# Fitting a nanobody to a GCN5-related N-acetyltransferase

On one side of a GCN5-related N-acetyltransferase from Acidobacteriota, a helix runs beside a β-strand, with an arginine-bearing loop leading into it. This patch, a mixture of nonpolar and charged side chains, was the surface that the nanobody described here came to cover. Every structure was generated by a model, and every effect on binding was predicted from those structures, with nothing measured.

The target sequence: MWRDMGRPASVLEAVNDAARVYFTAALPSGGYVGWLAEADGKIVGGGGVVISEWPGNPGSTLAKRAMILNMFVEPEYRRRGIARALMVAMIDWCKAQGFPSVGLHASDEGRPLYESLGFGPTNEMRLTL

The starting nanobody: QVQLQESGGGLVQAGGSLRLSCAASGYLFRNNVRAWYRQAPGKEREFVAAITSGGGPDYADSVKGRFTISRDNAKNTVYLQMNSLKPEDTAVYYCAALTYLGHRVREYWGQGTQVTVSS

A model of the two together, with the target as the first chain:
């Protein structure tokens, strides 16, 4: 989700509207599964898993890959373990679905958490066009 | 609904040991993360240790090798064994439970227990 949770409220609302449109379309198809975190009676964070086809192996049940994205926790609720719990919930879900691995793109702020959970770098390379 | 109660804090000399306990009352779903956090005066709350229902513990670098988290699922209790205590370990220690049922994560916190390590 949003990597920079320190942005002004108006920017956050605009980003949330765009995310709502995408997730409304993706949720019924099963291409995205979302998690919400609740504290003090309100939603204070979230995250999700995008499931996509693996182009090099069509026709296999292992031809799908899982990517965690949309991790956010409201600034006032950070450092309370919410991000860790969201991550653990999504990882457990991916295991239960039979995924052999799950990926993500780490922000600098999130990297220590992800490494503590066992995430490490891969040899993936990206060319900007 | 879910209440967490820490115990076992106190005053201890540097190099000593304490064992903290955190008992949960009420229903806590089987899928949960139990954790310890601490907060020293004037500082932000910081992660100490966590353990899932499936086992694998995780520790902050500052406590690795000295602290051990464990859980007793039958008693719905987690423990933090703190060895080789240092004055910088002085803080209020909070236990937390973060449950994940379906697509919802909820957090519960204890009231805290004071640990004071004298030099």

Residues are numbered sequentially along each chain, without an antibody numbering scheme. A script chose the swaps and made each one on the working design, meaning the best design up to that point. The starting nanobody could not be placed on the target with confidence, so it offered no dependable contacts for comparison.

## The CDR2 and CDR3 loops

R106H, in the binder's CDR3, was predicted to weaken binding to the target. It exchanged a long, positively charged arginine for a shorter, mostly neutral histidine. Neither version had a reliable pose, so the loss could not be traced to a contact, and the binder kept Arg106.

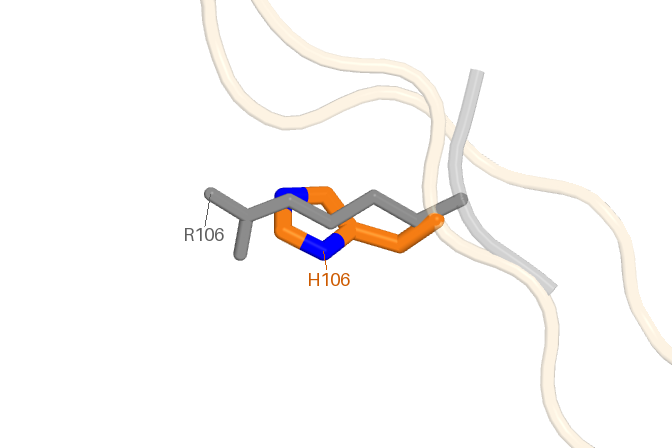
R106H, with the old binder laid onto the new pose, the old side chain gray and the new one orange; target residues, blue in these close-ups, are too distant to appear here. Throughout, dashed lines are the polar contacts of just the one model drawn; only those that persist from model to model count as bonds in the text.

D58Y, in CDR2, was a probable impairment in the calculations. A small acidic side chain gave way to a bulky aromatic one, changing both charge and shape. The binder's placement stayed uncertain, and the swap was dropped.

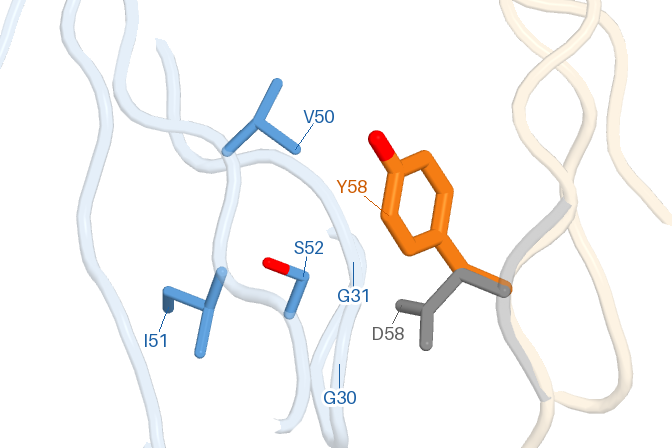
D58Y, with the old binder laid onto the new pose, beside target Gly30, Gly31, Val50, Ile51 and Ser52.

Following V105H, in CDR3, predicted binding was reduced. This variant put a polar ring where a compact, nonpolar valine had been. It produced no trustworthy complex to explain the result, and the binder's Val105 stayed.

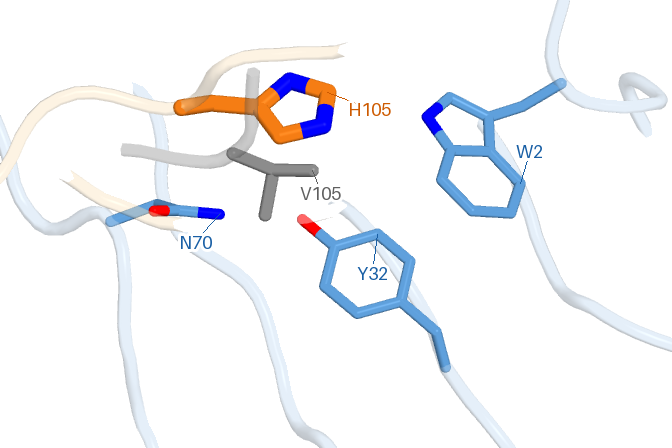
V105H, with the old binder laid onto the new pose, near target Trp2, Tyr32 and Asn70.

With D58N in place, modelled binding fell. Asparagine is nearly the same size as aspartate but carries no charge, which hinted that the acid itself was useful at this CDR2 position. Without a settled pose that was only a guess, but the binder kept Asp58.

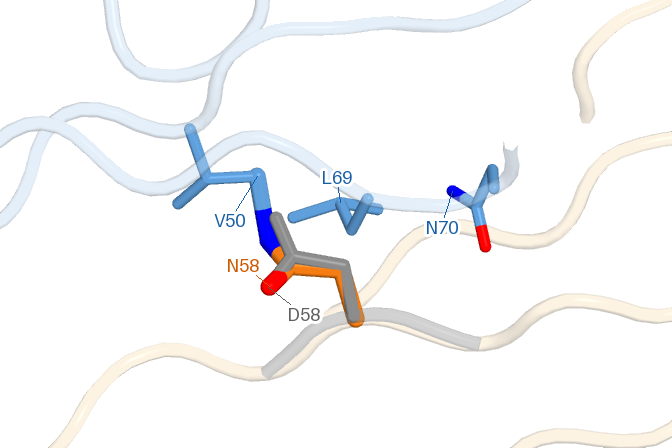
D58N, with the old binder laid onto the new pose, alongside target Val50, Leu69 and Asn70.

R104N was a computed regression from the working design. It shortened a CDR3 side chain and removed its positive charge. The variant had no well-defined place on the target and was set aside.

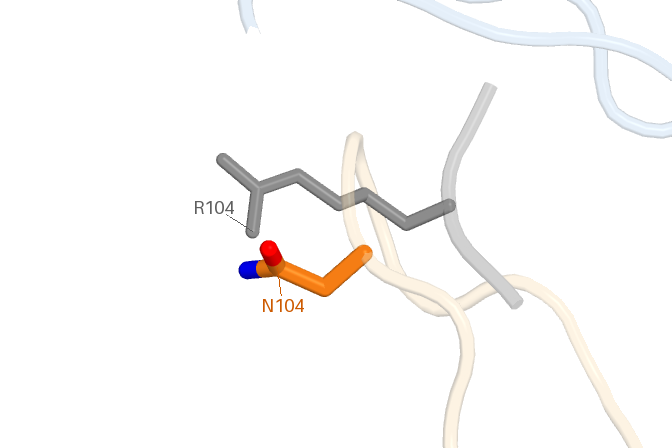
R104N, with the old binder laid onto the new pose and no target residue near enough to draw.

V105Q was expected to weaken binding. Like histidine, glutamine made this CDR3 position larger and more polar. The two results suggested a preference for something small and nonpolar, although no reliable contacts supported that reading. Valine was retained.

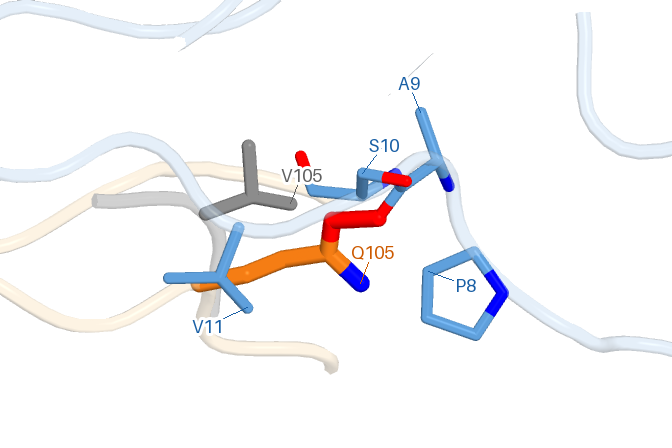
V105Q, with the old binder laid onto the new pose, next to target Pro8, Ala9, Ser10 and Val11.

G102W came out of the modelling as a probable impairment. Glycine allows backbone turns that other residues find difficult, and a large tryptophan may have restricted the shape of CDR3. The pose was again unresolved, and the starting sequence remained the working design.

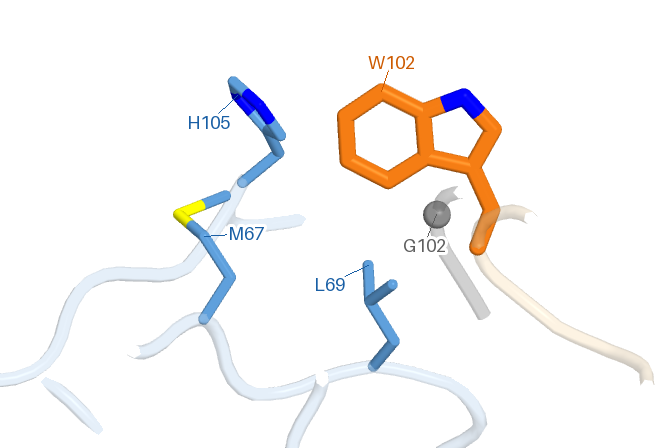
G102W, with the old binder laid onto the new pose, near target Met67, Leu69 and His105.

Following L98F, near the base of CDR3, predicted binding was greatly enhanced. Where the leucine version had no convincing pose, this variant settled onto the target. The binder's Phe98 lay against target Arg80, Gly81, Ile82 and Ala85, where the loop enters the helix.

Glycine and alanine leave room for a partner to come close to the backbone. A broad, flat ring plausibly covered that surface better than a branched leucine could. L98F was carried forward.

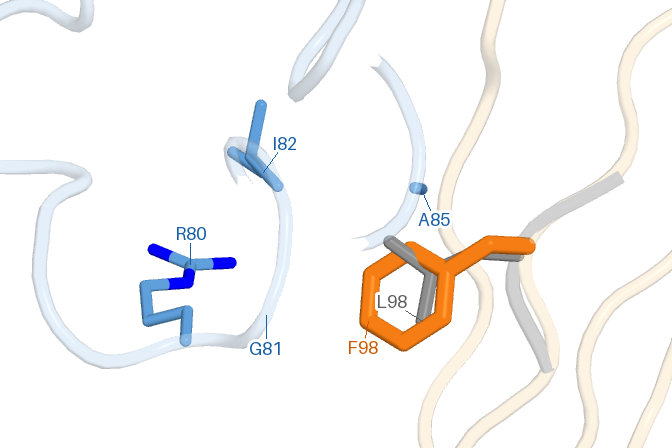
L98F with target Arg80, Gly81, Ile82 and Ala85.

## Positions in CDR2 and CDR1

With G56S in place, computed binding fell sharply. The binder's Gly56, in CDR2, had made no consistent contact with the target, yet the serine variant could no longer be placed reliably. The loop may have needed glycine's backbone freedom to position its neighbours. The swap was discarded.

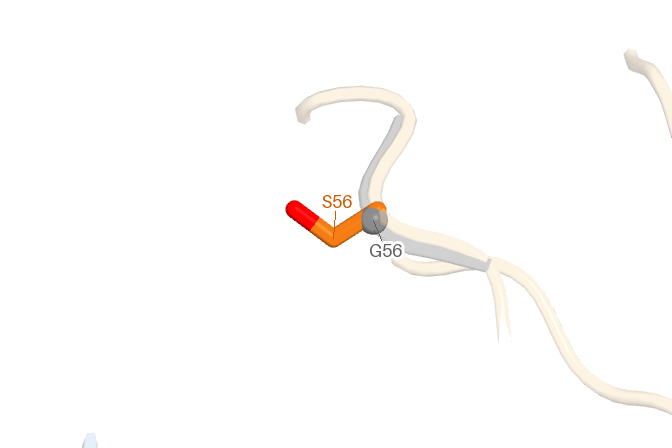
G56S, laid onto the earlier design's pose, with no target residue close enough to show.

R34M, in CDR1, was a predicted improvement on the working design. Neither arginine nor methionine touched the target steadily from this position. Elsewhere, however, the binder's Arg45 was no longer close to target Arg80, which removed an encounter between like charges.

Relief of that repulsion could explain the gain, and a less positive binder might generally suit this arginine-rich part of the target. Either effect would have been indirect. R34M joined L98F in the working design.

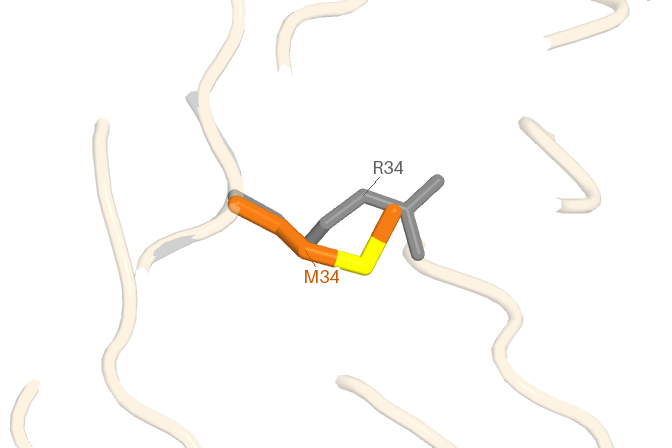
R34M, with no target residue within drawing distance.

## The helix and its neighbouring strand

F98I was predicted to weaken binding severely. In the working design, the binder's Phe98 rested on target Gly81, Ile82 and Ala85. Isoleucine touched target Arg80, Gly81 and Ile82 but did not reach Ala85. The binder also lost the salt bridge from its Glu44 to target Arg79, along with the packing of its Phe47 on target Arg84 and its Val33 on target Val88.

New contacts did not make up the difference. Binder Asn31 met target Val88, the backbone of binder Gly102 hydrogen-bonded to target Trp35, and binder His103 bonded to the backbone of target Gly34. Nonpolar character alone was apparently insufficient at position 98, where the ring seemed to help seat the whole binder. Phenylalanine stayed.

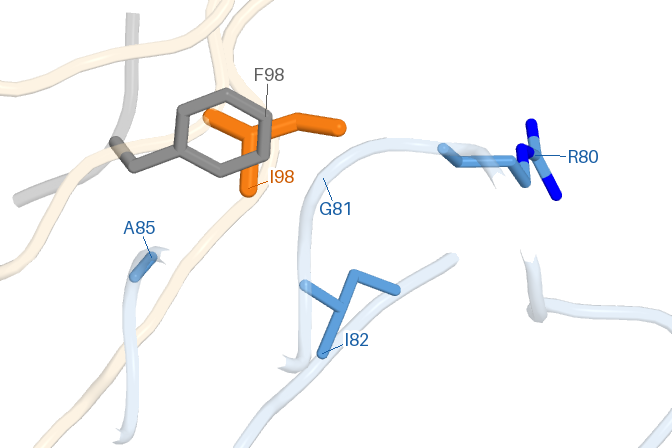
F98I beside target Arg80, Gly81, Ile82 and Ala85.

R104K was modelled as a probable impairment. The binder's Arg104 had reached from CDR3 to the target strand, lying against Leu36 and Glu38 and forming a salt bridge with the latter. Lysine kept the charge but only grazed target Trp35, Leu36 and Glu38. Next door, binder His103 gained a hydrogen bond to the backbone of target Gly34 and lost its packing against target Trp93.

Arginine's longer reach and flat, forked tip probably engaged the glutamate in a way that lysine could not. The binder kept Arg104.

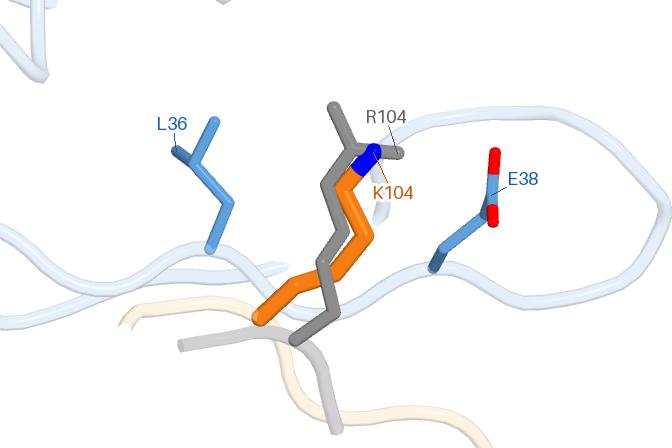
R104K with target Leu36 and Glu38.

Following D58L, expected binding was greatly reduced. The binder's Asp58, in CDR2, had formed a salt bridge with target Arg84 and a hydrogen bond with target Ser116. A leucine side chain can make neither, and the variant lost its defined pose.

Tyrosine and asparagine had also fared worse here, though before any pose was established. All three results fitted a preference for negative charge, and aspartate remained.

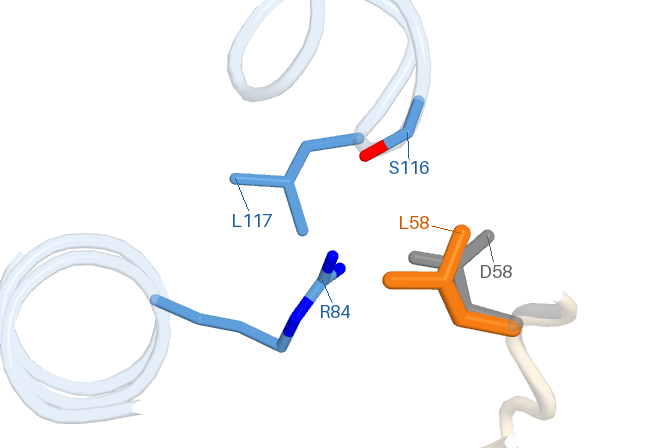
D58L, laid onto the earlier design's pose, with target Arg84, Ser116 and Leu117.

## Side chains of CDR1 and CDR3

With F29S in place, predicted binding rose. The swap replaced a large aromatic group in CDR1 with a small polar one. Neither residue had a lasting contact with the target, so the contacts did not explain the gain. F29S was carried forward alongside L98F and R34M.

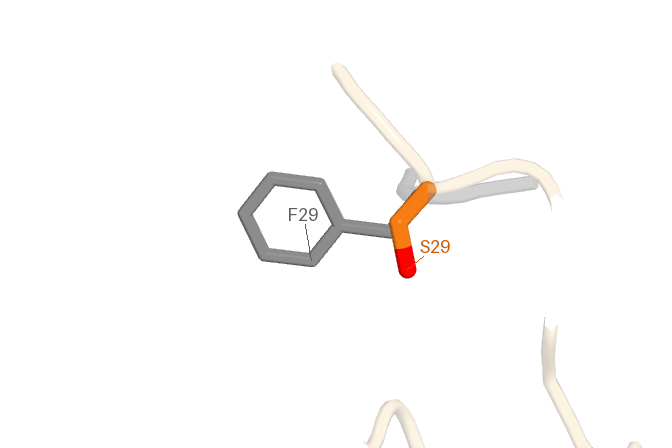
F29S, with no target residue near enough to be drawn.

R104Y was a large computed regression from the working design. The binder's Arg104 had been lying against target Glu38 and pairing with its charge, whereas the tyrosine variant had no dependable placement. Taken with the asparagine and lysine variants, this suggested that the position needed both the charge and the shape of arginine. The swap was dropped.

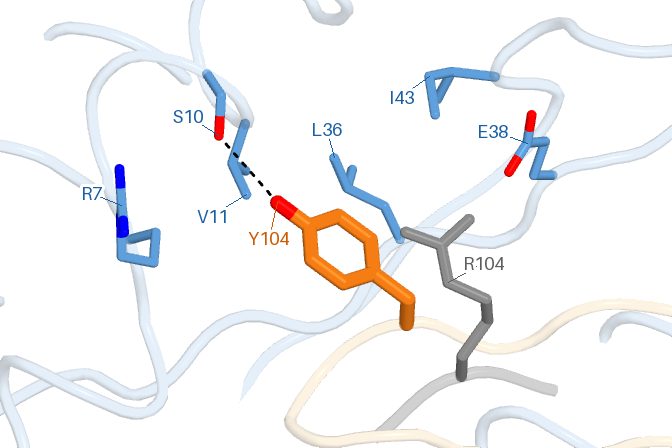
R104Y with target Arg7, Ser10, Val11, Leu36, Glu38 and Ile43.

F98E was predicted to weaken binding substantially. Glutamate touched the same target residues as phenylalanine had: Arg80, Gly81, Ile82 and Ala85. But it brought a charge onto a largely nonpolar spot without forming a salt bridge, probably at the cost of shedding bound water.

Elsewhere, binder Asn31 gained packing and a hydrogen bond with target Asp92, and binder Val33 met target Arg84. Meanwhile, the binder lost its Glu44 salt bridge to target Arg79, its Phe47 packing on target Arg84 and its Asp58 hydrogen bond to target Ser116. The working design was unchanged.

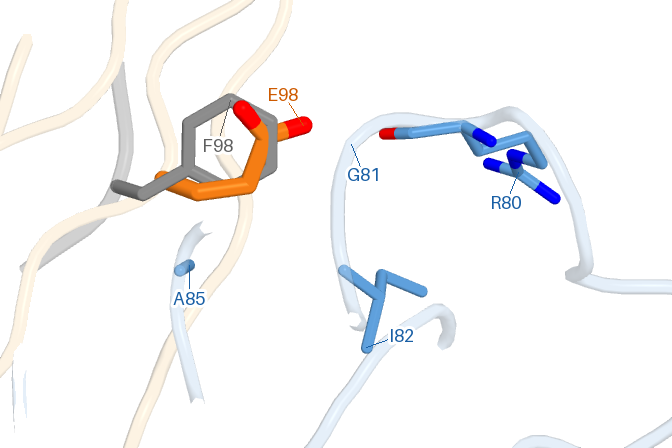
F98E against target Arg80, Gly81, Ile82 and Ala85.

F98Y was a probable impairment by prediction, though a milder one than isoleucine or glutamate had been. Tyrosine preserved the ring's contacts with target Arg80, Gly81, Ile82 and Ala85 and added a hydrogen bond to the Arg80 backbone. Binder Asn31 also bonded to target Asp92, while binder Val33 and Arg106 leaned on target Arg84 and Glu38, respectively.

As with glutamate, however, the links from binder Glu44, Phe47 and Asp58 to target Arg79, Arg84 and Ser116, respectively, disappeared. Accommodating the hydroxyl may have shifted the binder enough to trade valuable contacts for lesser ones. The binder kept Phe98.

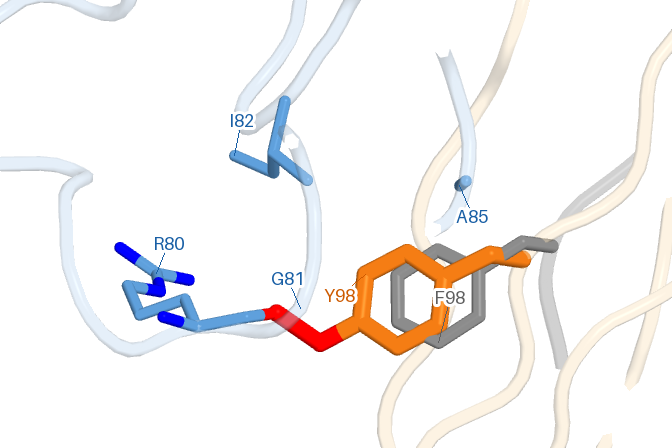
F98Y alongside target Arg80, Gly81, Ile82 and Ala85.

## The whole interface

The best design overall combined F29S, R34M and L98F. Its predicted binding was far better than that of the starting nanobody, and its interface was modelled with confidence.

The final sequence: QVQLQESGGGLVQAGGSLRLSCAASGYLSRNNVMAWYRQAPGKEREFVAAITSGGGPDYADSVKGRFTISRDNAKNTVYLQMNSLKPEDTAVYYCAAFTYLGHRVREYWGQGTQVTVSS

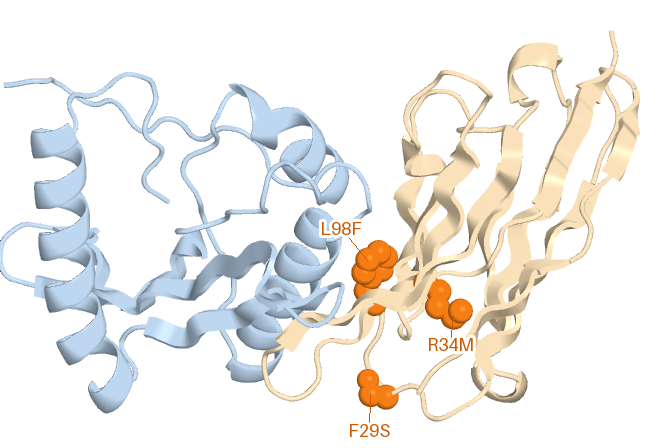
The whole final complex, with the target pale blue, the binder pale orange and the side chains changed by F29S, R34M and L98F shown as orange spheres.

Along the target strand, binder His103 made a backbone-to-backbone hydrogen bond with target Leu36, and binder Val105 did so with target Leu36 and Glu38. The valine also nestled against target Ala37, Ala85 and Leu86. On the helix, binder Tyr100 covered target Val88, Ala89 and Asp92. The binder's framework took part too, with Tyr37 and Trp109 against target Arg80.

For a binder to this surface, the predictions most clearly favored phenylalanine at position 98, over the start of the target helix. They also favored aspartate at 58, facing target Arg84 and Ser116, and arginine at 104, facing target Glu38. Binder Glu44 and Glu107 extended the charge pairing to target Arg79 and Arg80, though neither was varied. Support for the binder's Gly102, Val105 and Arg106 was thinner, because their alternatives were tried only without a reliable pose.

Away from direct contact, the predictions preferred glycine at binder position 56, methionine over arginine at 34, and serine over phenylalanine at 29. They argued against aliphatic, acidic or hydroxyl-bearing replacements at 98, against removing the charge at 58 or 104, and against treating lysine as a stand-in for arginine opposite target Glu38.